Engineer: The target is arsenate reductase from Euryarchaeota: MPDSTNDEIIEESIDEDAICSLARLIGDEDRARSRSRRLLSLMKAIDIDGPEGEVEVFKAVADPCRLRIVKLLKEGELCVCEIMTALDKPQSTTSHHLSILREAGLVRERKDGKWSYYRLADSAVNEMIKQARELKKIK

The starting minibinder is: GMAELFRRLGVEAINPDDYPDPHAAMFAQLQRLRDTFRRRPELRGAPESRALLDAVIDRFGARPNPDLLWAAVARPD

Backbone model:
Amino acid sequence: MPDSTNDEIIEESIDEDAICSLARLIGDEDRARSRSRRLLSLMKAIDIDGPEGEVEVFKAVADPCRLRIVKLLKEGELCVCEIMTALDKPQSTTSHHLSILREAGLVRERKDGKWSYYRLADSAVNEMIKQARELKKIK
Amino acid sequence: GMAELFRRLGVEAINPDDYPDPHAAMFAQLQRLRDTFRRRPELRGAPESRALLDAVIDRFGARPNPDLLWAAVARPD
Repeated sequence: MPDSTNDEIIEESIDEDAICSLARLIGDEDRARSRSRRLLSLMKAIDIDGPEGEVEVFKAVADPCRLRIVKLLKEGELCVCEIMTALDKPQSTTSHHLSILREAGLVRERKDGKWSYYRLADSAVNEMIKQARELKKIK
Repeated sequence: GMAELFRRLGVEAINPDDYPDPHAAMFAQLQRLRDTFRRRPELRGAPESRALLDAVIDRFGARPNPDLLWAAVARPD
């Protein structure tokens, strides 16, 4: 967790003109200053954690072929040959998509001799896709 | 056997040595079966067609879901 040093730096950086402007909108300088500190703390927390993990996950599923792979894997583990056959795609294309999903942490590979098998890393992947479908349906 | 099923159904057998790994080889064989069903849709109902799929799966030694592969291979357009 960031220590109080980060909060002190944010506090020292707060613009007096911005506080005054917000205070006029709110009608209370103490509340304006408190809201400004909370906003700056939130912005700093967002920057520290960064959205790269979430972006990578969303980018990995933002493809019709990769969505089909995830849907195929809902029923359990599949070998690469099954995935290729269901998609009607050659191995180079299928392996490319699987590597993207694997690097984003959405699927896991298991090798058994010459055969490679894939499964969903977590059931949360299914829930994410379900929620996306629900949002489009509400529109 | 499997060679007789290939001949009877008119499906070309692939040579596994022409492929870099068993996934590619098995996929190529399944593609030929799918292509045959597209040219001759009546074969989808023939018991020899499912028997050939099962024999291909056994020959390659993969542990796939045979019903999933059948649905993928025998799917009408």

All structures and binding outcomes here are computed predictions, not assay results.

What does asparagine in place of the binder's His23, in helix 2, do?

Analyst: Predicted affinity decreases. Histidine lies against the target's Val80, Cys81, Trp115 and Ser116, and hydrogen-bonds to the Ser116 backbone. Asparagine bonds to the Cys81 backbone instead and loses Ser116, suggesting that the ring fits this site better.

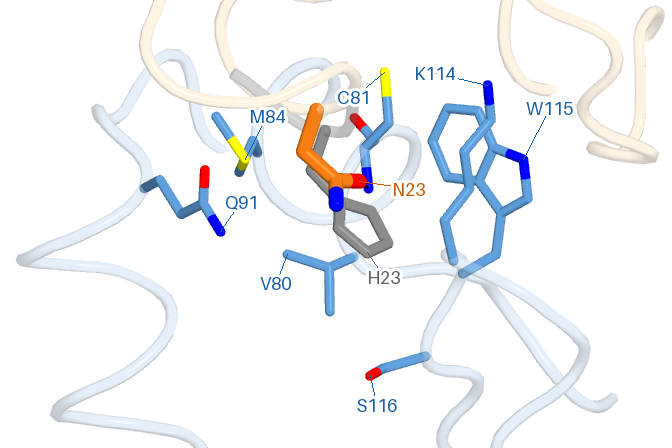
Asparagine (orange) replaces His23 (gray), with target residues including Cys81, Trp115 and Ser116 in blue. Throughout, dashed lines are the polar contacts of just the one model drawn; only those that persist from model to model count as bonds in the text.

Engineer: And tyrosine in place of Phe27, on the same helix?

Analyst: Predicted affinity hardly changes, so the start remains the incumbent. Both rings contact the target's Met84, Thr85, Asp88 and Lys89. Tyrosine adds hydrogen bonds to Asp88 and the Lys89 backbone but gives up Pro90, perhaps an even trade.

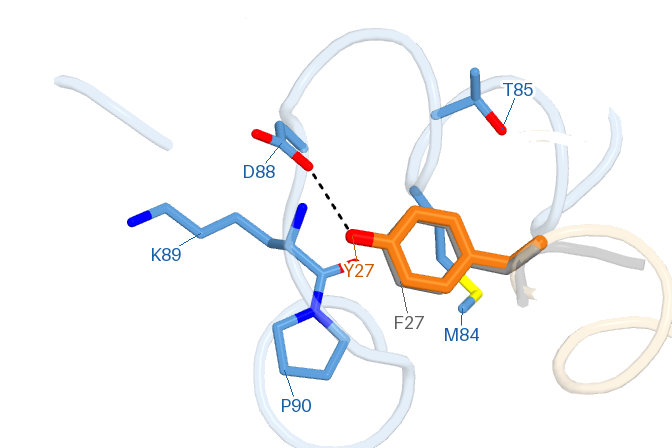
Tyrosine replaces Phe27 near target Asp88, Lys89 and Pro90.

Engineer: What about isoleucine in place of Phe27, methionine in place of Gly61 and phenylalanine in place of Ala62?

Analyst: The modelled interaction gets much weaker, and the binder cannot be placed reliably. Position 27 loses its ring while the loop beside the target's Trp115 gains bulk. Either could be responsible.

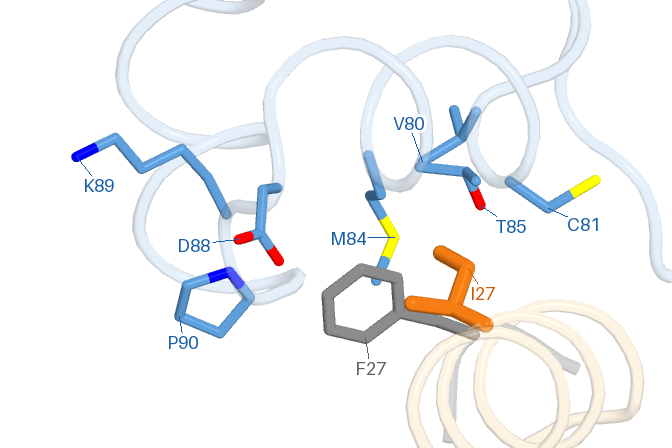
Isoleucine replaces Phe27, overlaid on the earlier pose near target Met84 and Thr85.

Engineer: And leucine in place of Phe27, alone?

Analyst: That is computed to be highly unfavorable, again with no dependable pose. Leucine is hydrophobic too, so the target surface around Met84 and Thr85 seems to need a broad, flat ring.

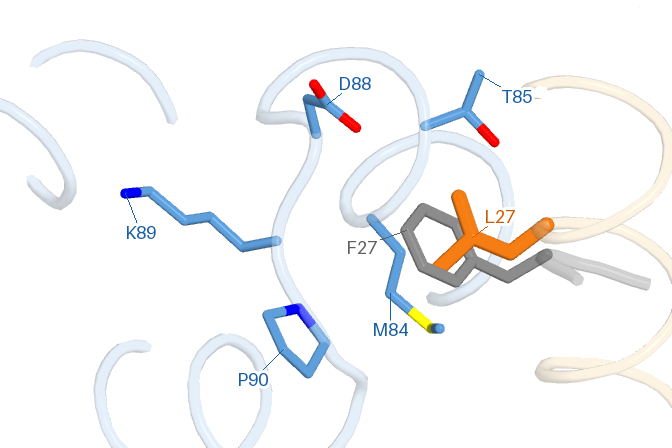
Leucine replaces Phe27 near target Met84 and Thr85.

Engineer: How does arginine in place of His23 fare?

Analyst: Predicted affinity decreases sharply, leaving no trustworthy pose. A long, charged side chain probably cannot fit where the compact histidine sits, by the target's Val80 and Trp115.

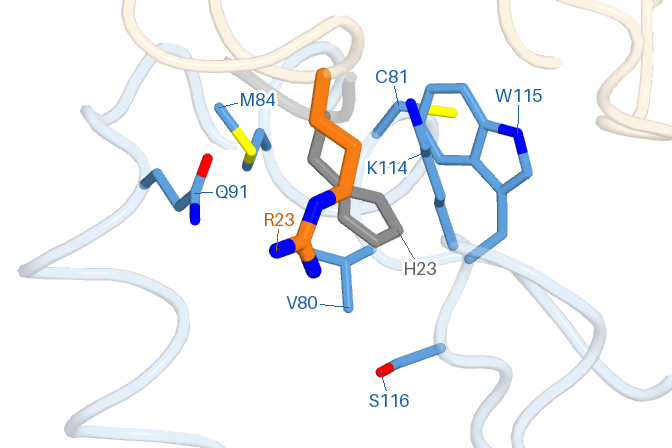
Arginine replaces His23 near target Val80, Cys81 and Trp115.

Engineer: This round has glutamine in place of Ala24, tyrosine in place of Phe27 and glutamate in place of Asp58. What happens?

Analyst: The modelled interaction gets stronger, and this becomes the incumbent. Ala24, in helix 2, only grazes the target, whereas the longer glutamine hydrogen-bonds to its Gln91 backbone. Tyrosine again bonds to the target's Asp88 and Lys89, and position 58 makes no lasting contact. Since tyrosine alone is neutral, glutamine is a plausible contributor, but it is not isolated.

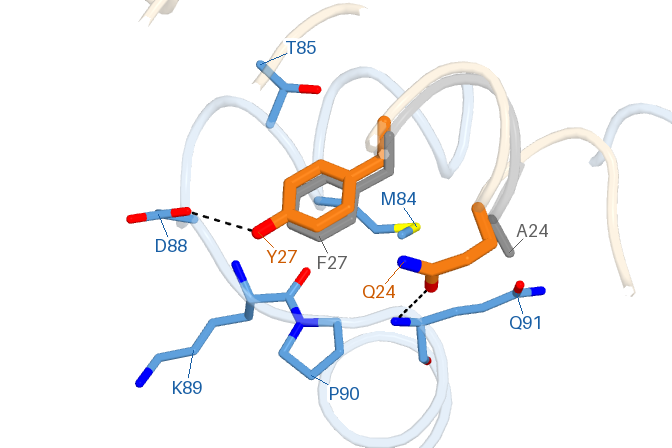
Tyrosine replaces Phe27 and glutamine replaces Ala24 near target Asp88, Lys89 and Gln91.

Engineer: What of phenylalanine in place of Tyr27, tyrosine in place of Phe60 and glutamine in place of Arg63?

Analyst: The set is computed to be unfavorable. Position 27 loses its hydrogen bonds, while either ring at 60 rests on the target's Trp115. The binder's loop residue Arg63 forms a salt bridge with target Asp112 and a backbone hydrogen bond to Tyr117, and glutamine keeps neither. These polar losses may share the blame.

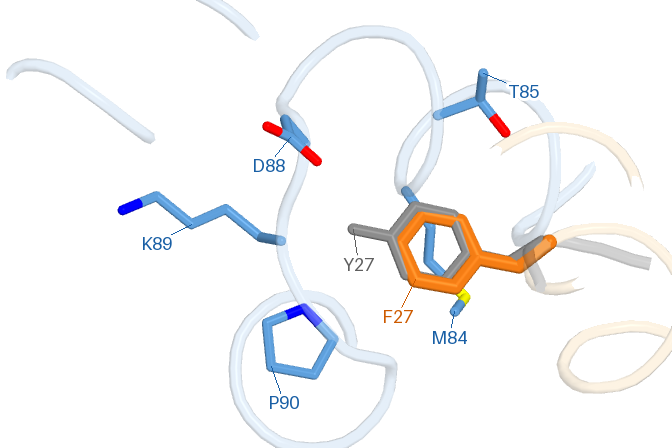
Phenylalanine replaces Tyr27 near target Asp88 and Lys89.

Engineer: And arginine in place of Tyr27, phenylalanine in place of Ala72 and leucine in place of Arg75?

Analyst: Predicted affinity decreases greatly, and no reliable pose emerges. The ring at 27 is gone, and phenylalanine may crowd the spot where helix 5 meets the target's Thr85 and Ala86. The replaced Arg75 only brushes that Ala86. The effects cannot be separated.

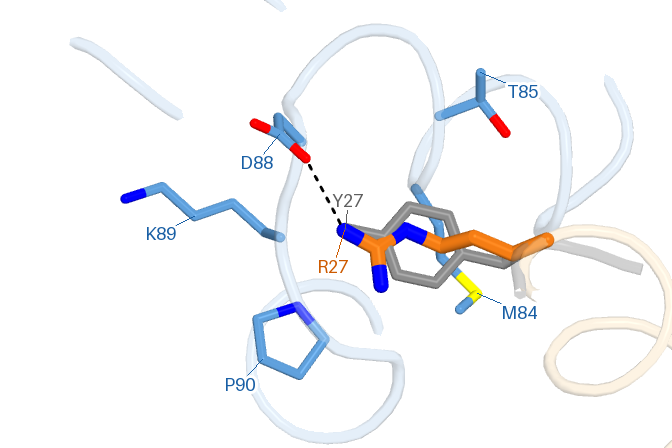
Arginine replaces Tyr27 near target Met84, Thr85 and Asp88.

Engineer: What does alanine in place of Pro64, in the loop before helix 5, do?

Analyst: Predicted affinity increases greatly, making this the incumbent. Both residues lie against the target's Glu82, so that contact does not explain the gain. Removing proline's backbone constraint may let the loop settle better against the target.

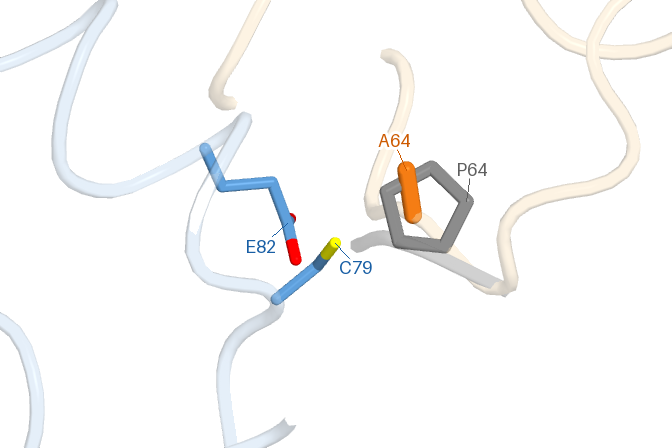
Alanine replaces Pro64 near target Cys79 and Glu82.

Engineer: How about alanine in place of Asp35, serine in place of Asn65 and serine in place of Ala74?

Analyst: The modelled interaction is about as strong as before, so the incumbent stays. Positions 35 and 74 make no persistent target contact, and loop position 65 keeps its backbone hydrogen bond to the target's Glu82.

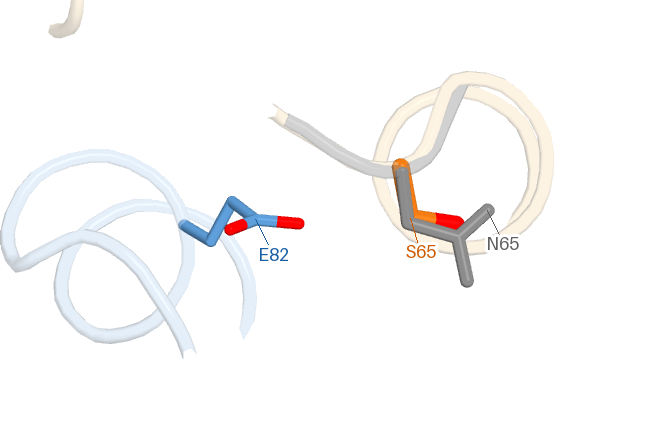
Serine replaces Asn65 near target Glu82.

Engineer: And serine in place of Asn65 by itself?

Analyst: It is computed to be roughly neutral and is not kept. The bond to the target's Glu82 uses the binder's backbone, which probably explains why serine serves equally well.

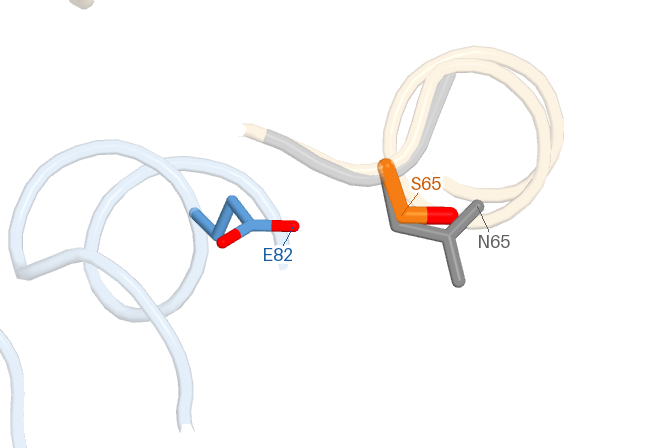
Serine stands in place of Asn65 beside target Glu82.

Engineer: What follows from tyrosine in place of Gln24, lysine in place of Tyr27 and aspartate in place of Asn65?

Analyst: The modelled interaction gets far weaker. Tyrosine at 24 loses the hydrogen bond to the target's Gln91 and scarcely reaches it. Lysine still meets the target's Met84 and Thr85 but loses Asp88 and Lys89. Aspartate preserves the backbone bond to Glu82, so the helix 2 mutations are the likelier causes.

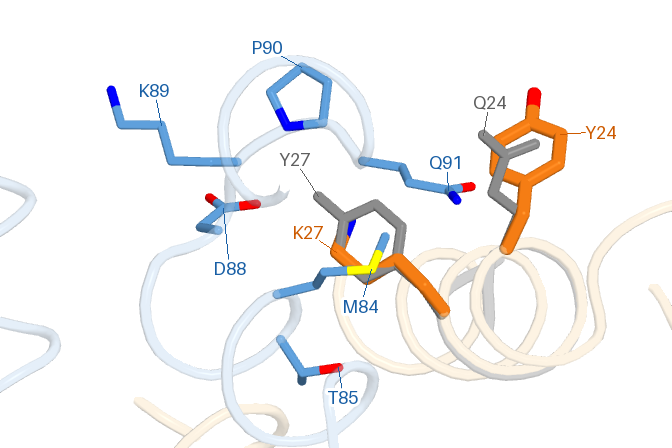
Lysine replaces Tyr27 and tyrosine replaces Gln24 near target Met84, Asp88 and Gln91.

Engineer: And histidine in place of Arg34, tyrosine in place of Phe60 and histidine in place of Arg63?

Analyst: Predicted affinity decreases. In the incumbent, Arg34 and Arg63 form salt bridges with the target's Asp88 and Glu77, respectively. The shorter, mostly neutral histidines lose these, although position 63 still holds target Tyr117 and position 60 still meets Trp115. A new bridge from binder Arg75 to Asp88 apparently does not compensate.

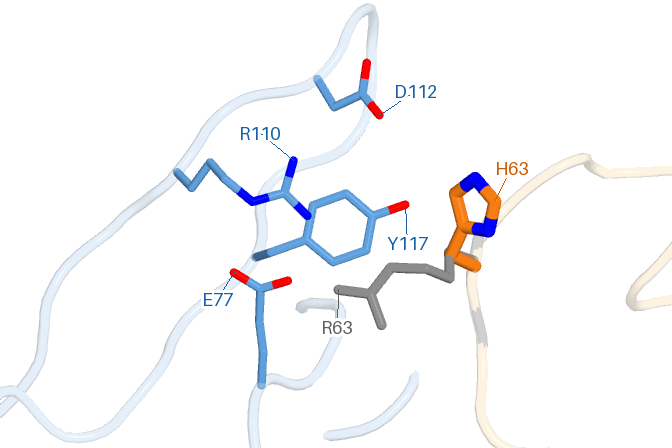
Histidine replaces Arg63 near target Glu77, Arg110 and Tyr117.

Engineer: What about proline in place of Ala13, alanine in place of Ser49 and serine in place of Asn65?

Analyst: Predicted affinity holds about level, and the incumbent stands. Loop position 13 and helix 4 position 49 have no stable target contact, and the backbone bond to the target's Glu82 persists.

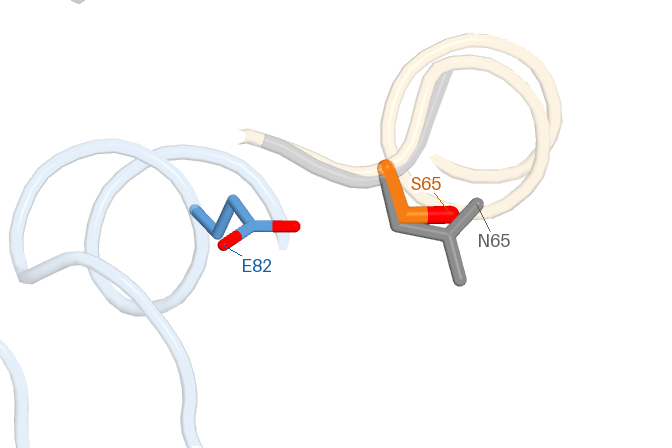
Serine replaces Asn65 next to target Glu82.

Engineer: And alanine in place of both Asp35 and Ser49, with serine in place of Asn65?

Analyst: This round is also computed to be neutral. Neither alanine engages the target, and serine bonds to its Glu82 as asparagine does. Nothing carries forward.

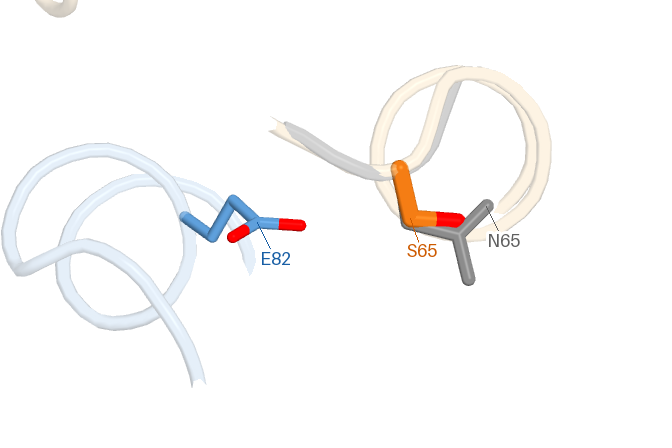
Target Glu82 is shown with serine in place of binder Asn65.

Engineer: How do phenylalanine in place of Tyr27, isoleucine in place of Val56 and aspartate in place of Glu58 fare?

Analyst: The modelled interaction barely shifts, so the incumbent remains. Phenylalanine covers the same target residues without tyrosine's hydrogen bonds, and the helix 4 positions, 56 and 58, make no lasting contact. The ring appears to matter more than its hydroxyl.

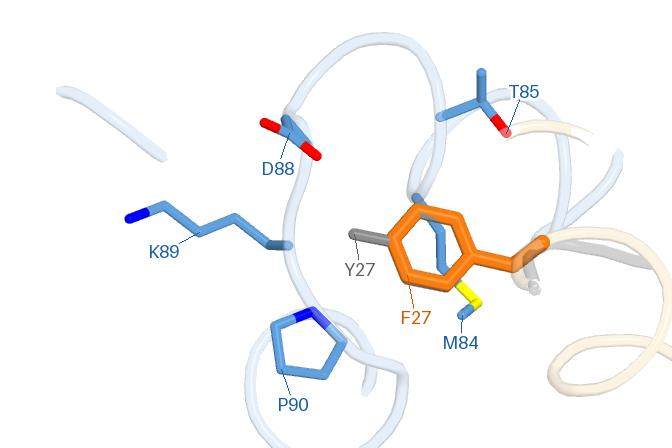
Phenylalanine replaces Tyr27 near target Met84, Thr85 and Asp88.

Engineer: What of leucine in place of Pro22, phenylalanine in place of Tyr27 and lysine in place of Ala62?

Analyst: Together they are computed to be strongly unfavorable. Leucine keeps proline's contacts with the target's Lys114 and Trp115, while phenylalanine loses Asp88 and the bond to Lys89. Lysine reaches the target's Cys79 and Cys81 as well as Trp115, and its neighbor Arg63 lets go of target Tyr117. Added bulk may displace the loop, though no mutation is isolated.

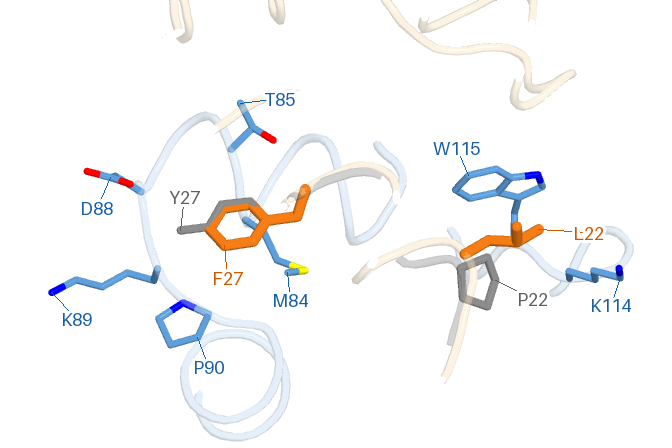
Phenylalanine replaces Tyr27 and leucine replaces Pro22 near target Met84, Lys114 and Trp115.

Engineer: And valine in place of Ile14?

Analyst: Predicted affinity is essentially unchanged. Neither residue at this loop position steadily contacts the target, and isoleucine stays.

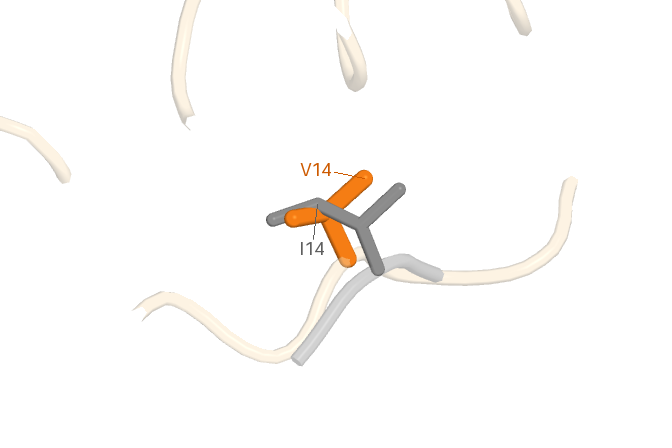
Valine replaces Ile14, with no target residue close enough to draw.

Engineer: What does valine in place of Leu53 do?

Analyst: The modelled interaction stays much the same, and leucine is retained. This helix 4 position has no consistent target contact either way.

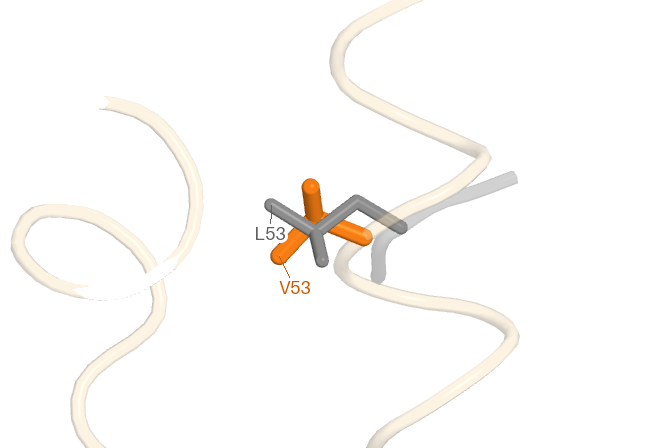
Valine replaces Leu53, with no target residue near enough to show.

Engineer: Which design comes out best overall?

Analyst: The one with glutamine in place of Ala24, tyrosine in place of Phe27, glutamate in place of Asp58 and alanine in place of Pro64. Its predicted affinity is far above the start's, and its interface is modelled with confidence.

Its sequence is: GMAELFRRLGVEAINPDDYPDPHQAMYAQLQRLRDTFRRRPELRGAPESRALLDAVIERFGARANPDLLWAAVARPD

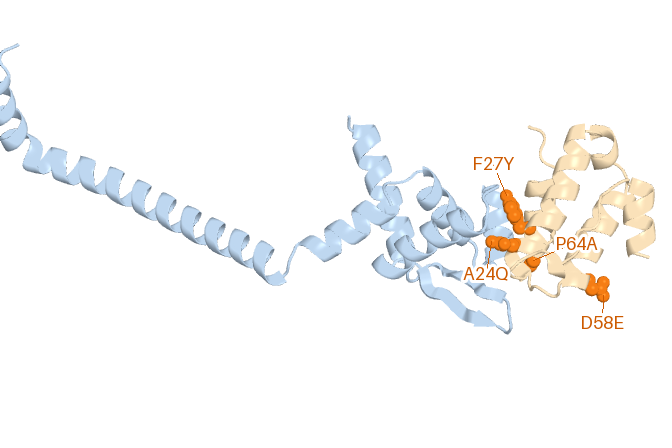
The final complex shows the target in pale blue, the binder in pale orange and side chains that differ from the start as orange spheres.

Engineer: So what does this target want from a binder?

Analyst: The predictions favor an interface carried by helix 2 and the loop before helix 5. On the helix, they favor histidine at 23 against the target's Trp115 and Ser116, and tyrosine or phenylalanine at 27 over its Met84 and Thr85. Glutamine at 24 for target Gln91, and arginines at 34 and 63 for its acidic residues, also look useful, though that evidence comes from combined mutations.

In the loop, alanine is strongly preferred to proline at 64, while 65 accepts asparagine or serine. The predictions argue against asparagine or arginine at 23, aliphatic or positively charged side chains at 27 and, less certainly, bulky replacements for the binder's Ala62 and Ala72.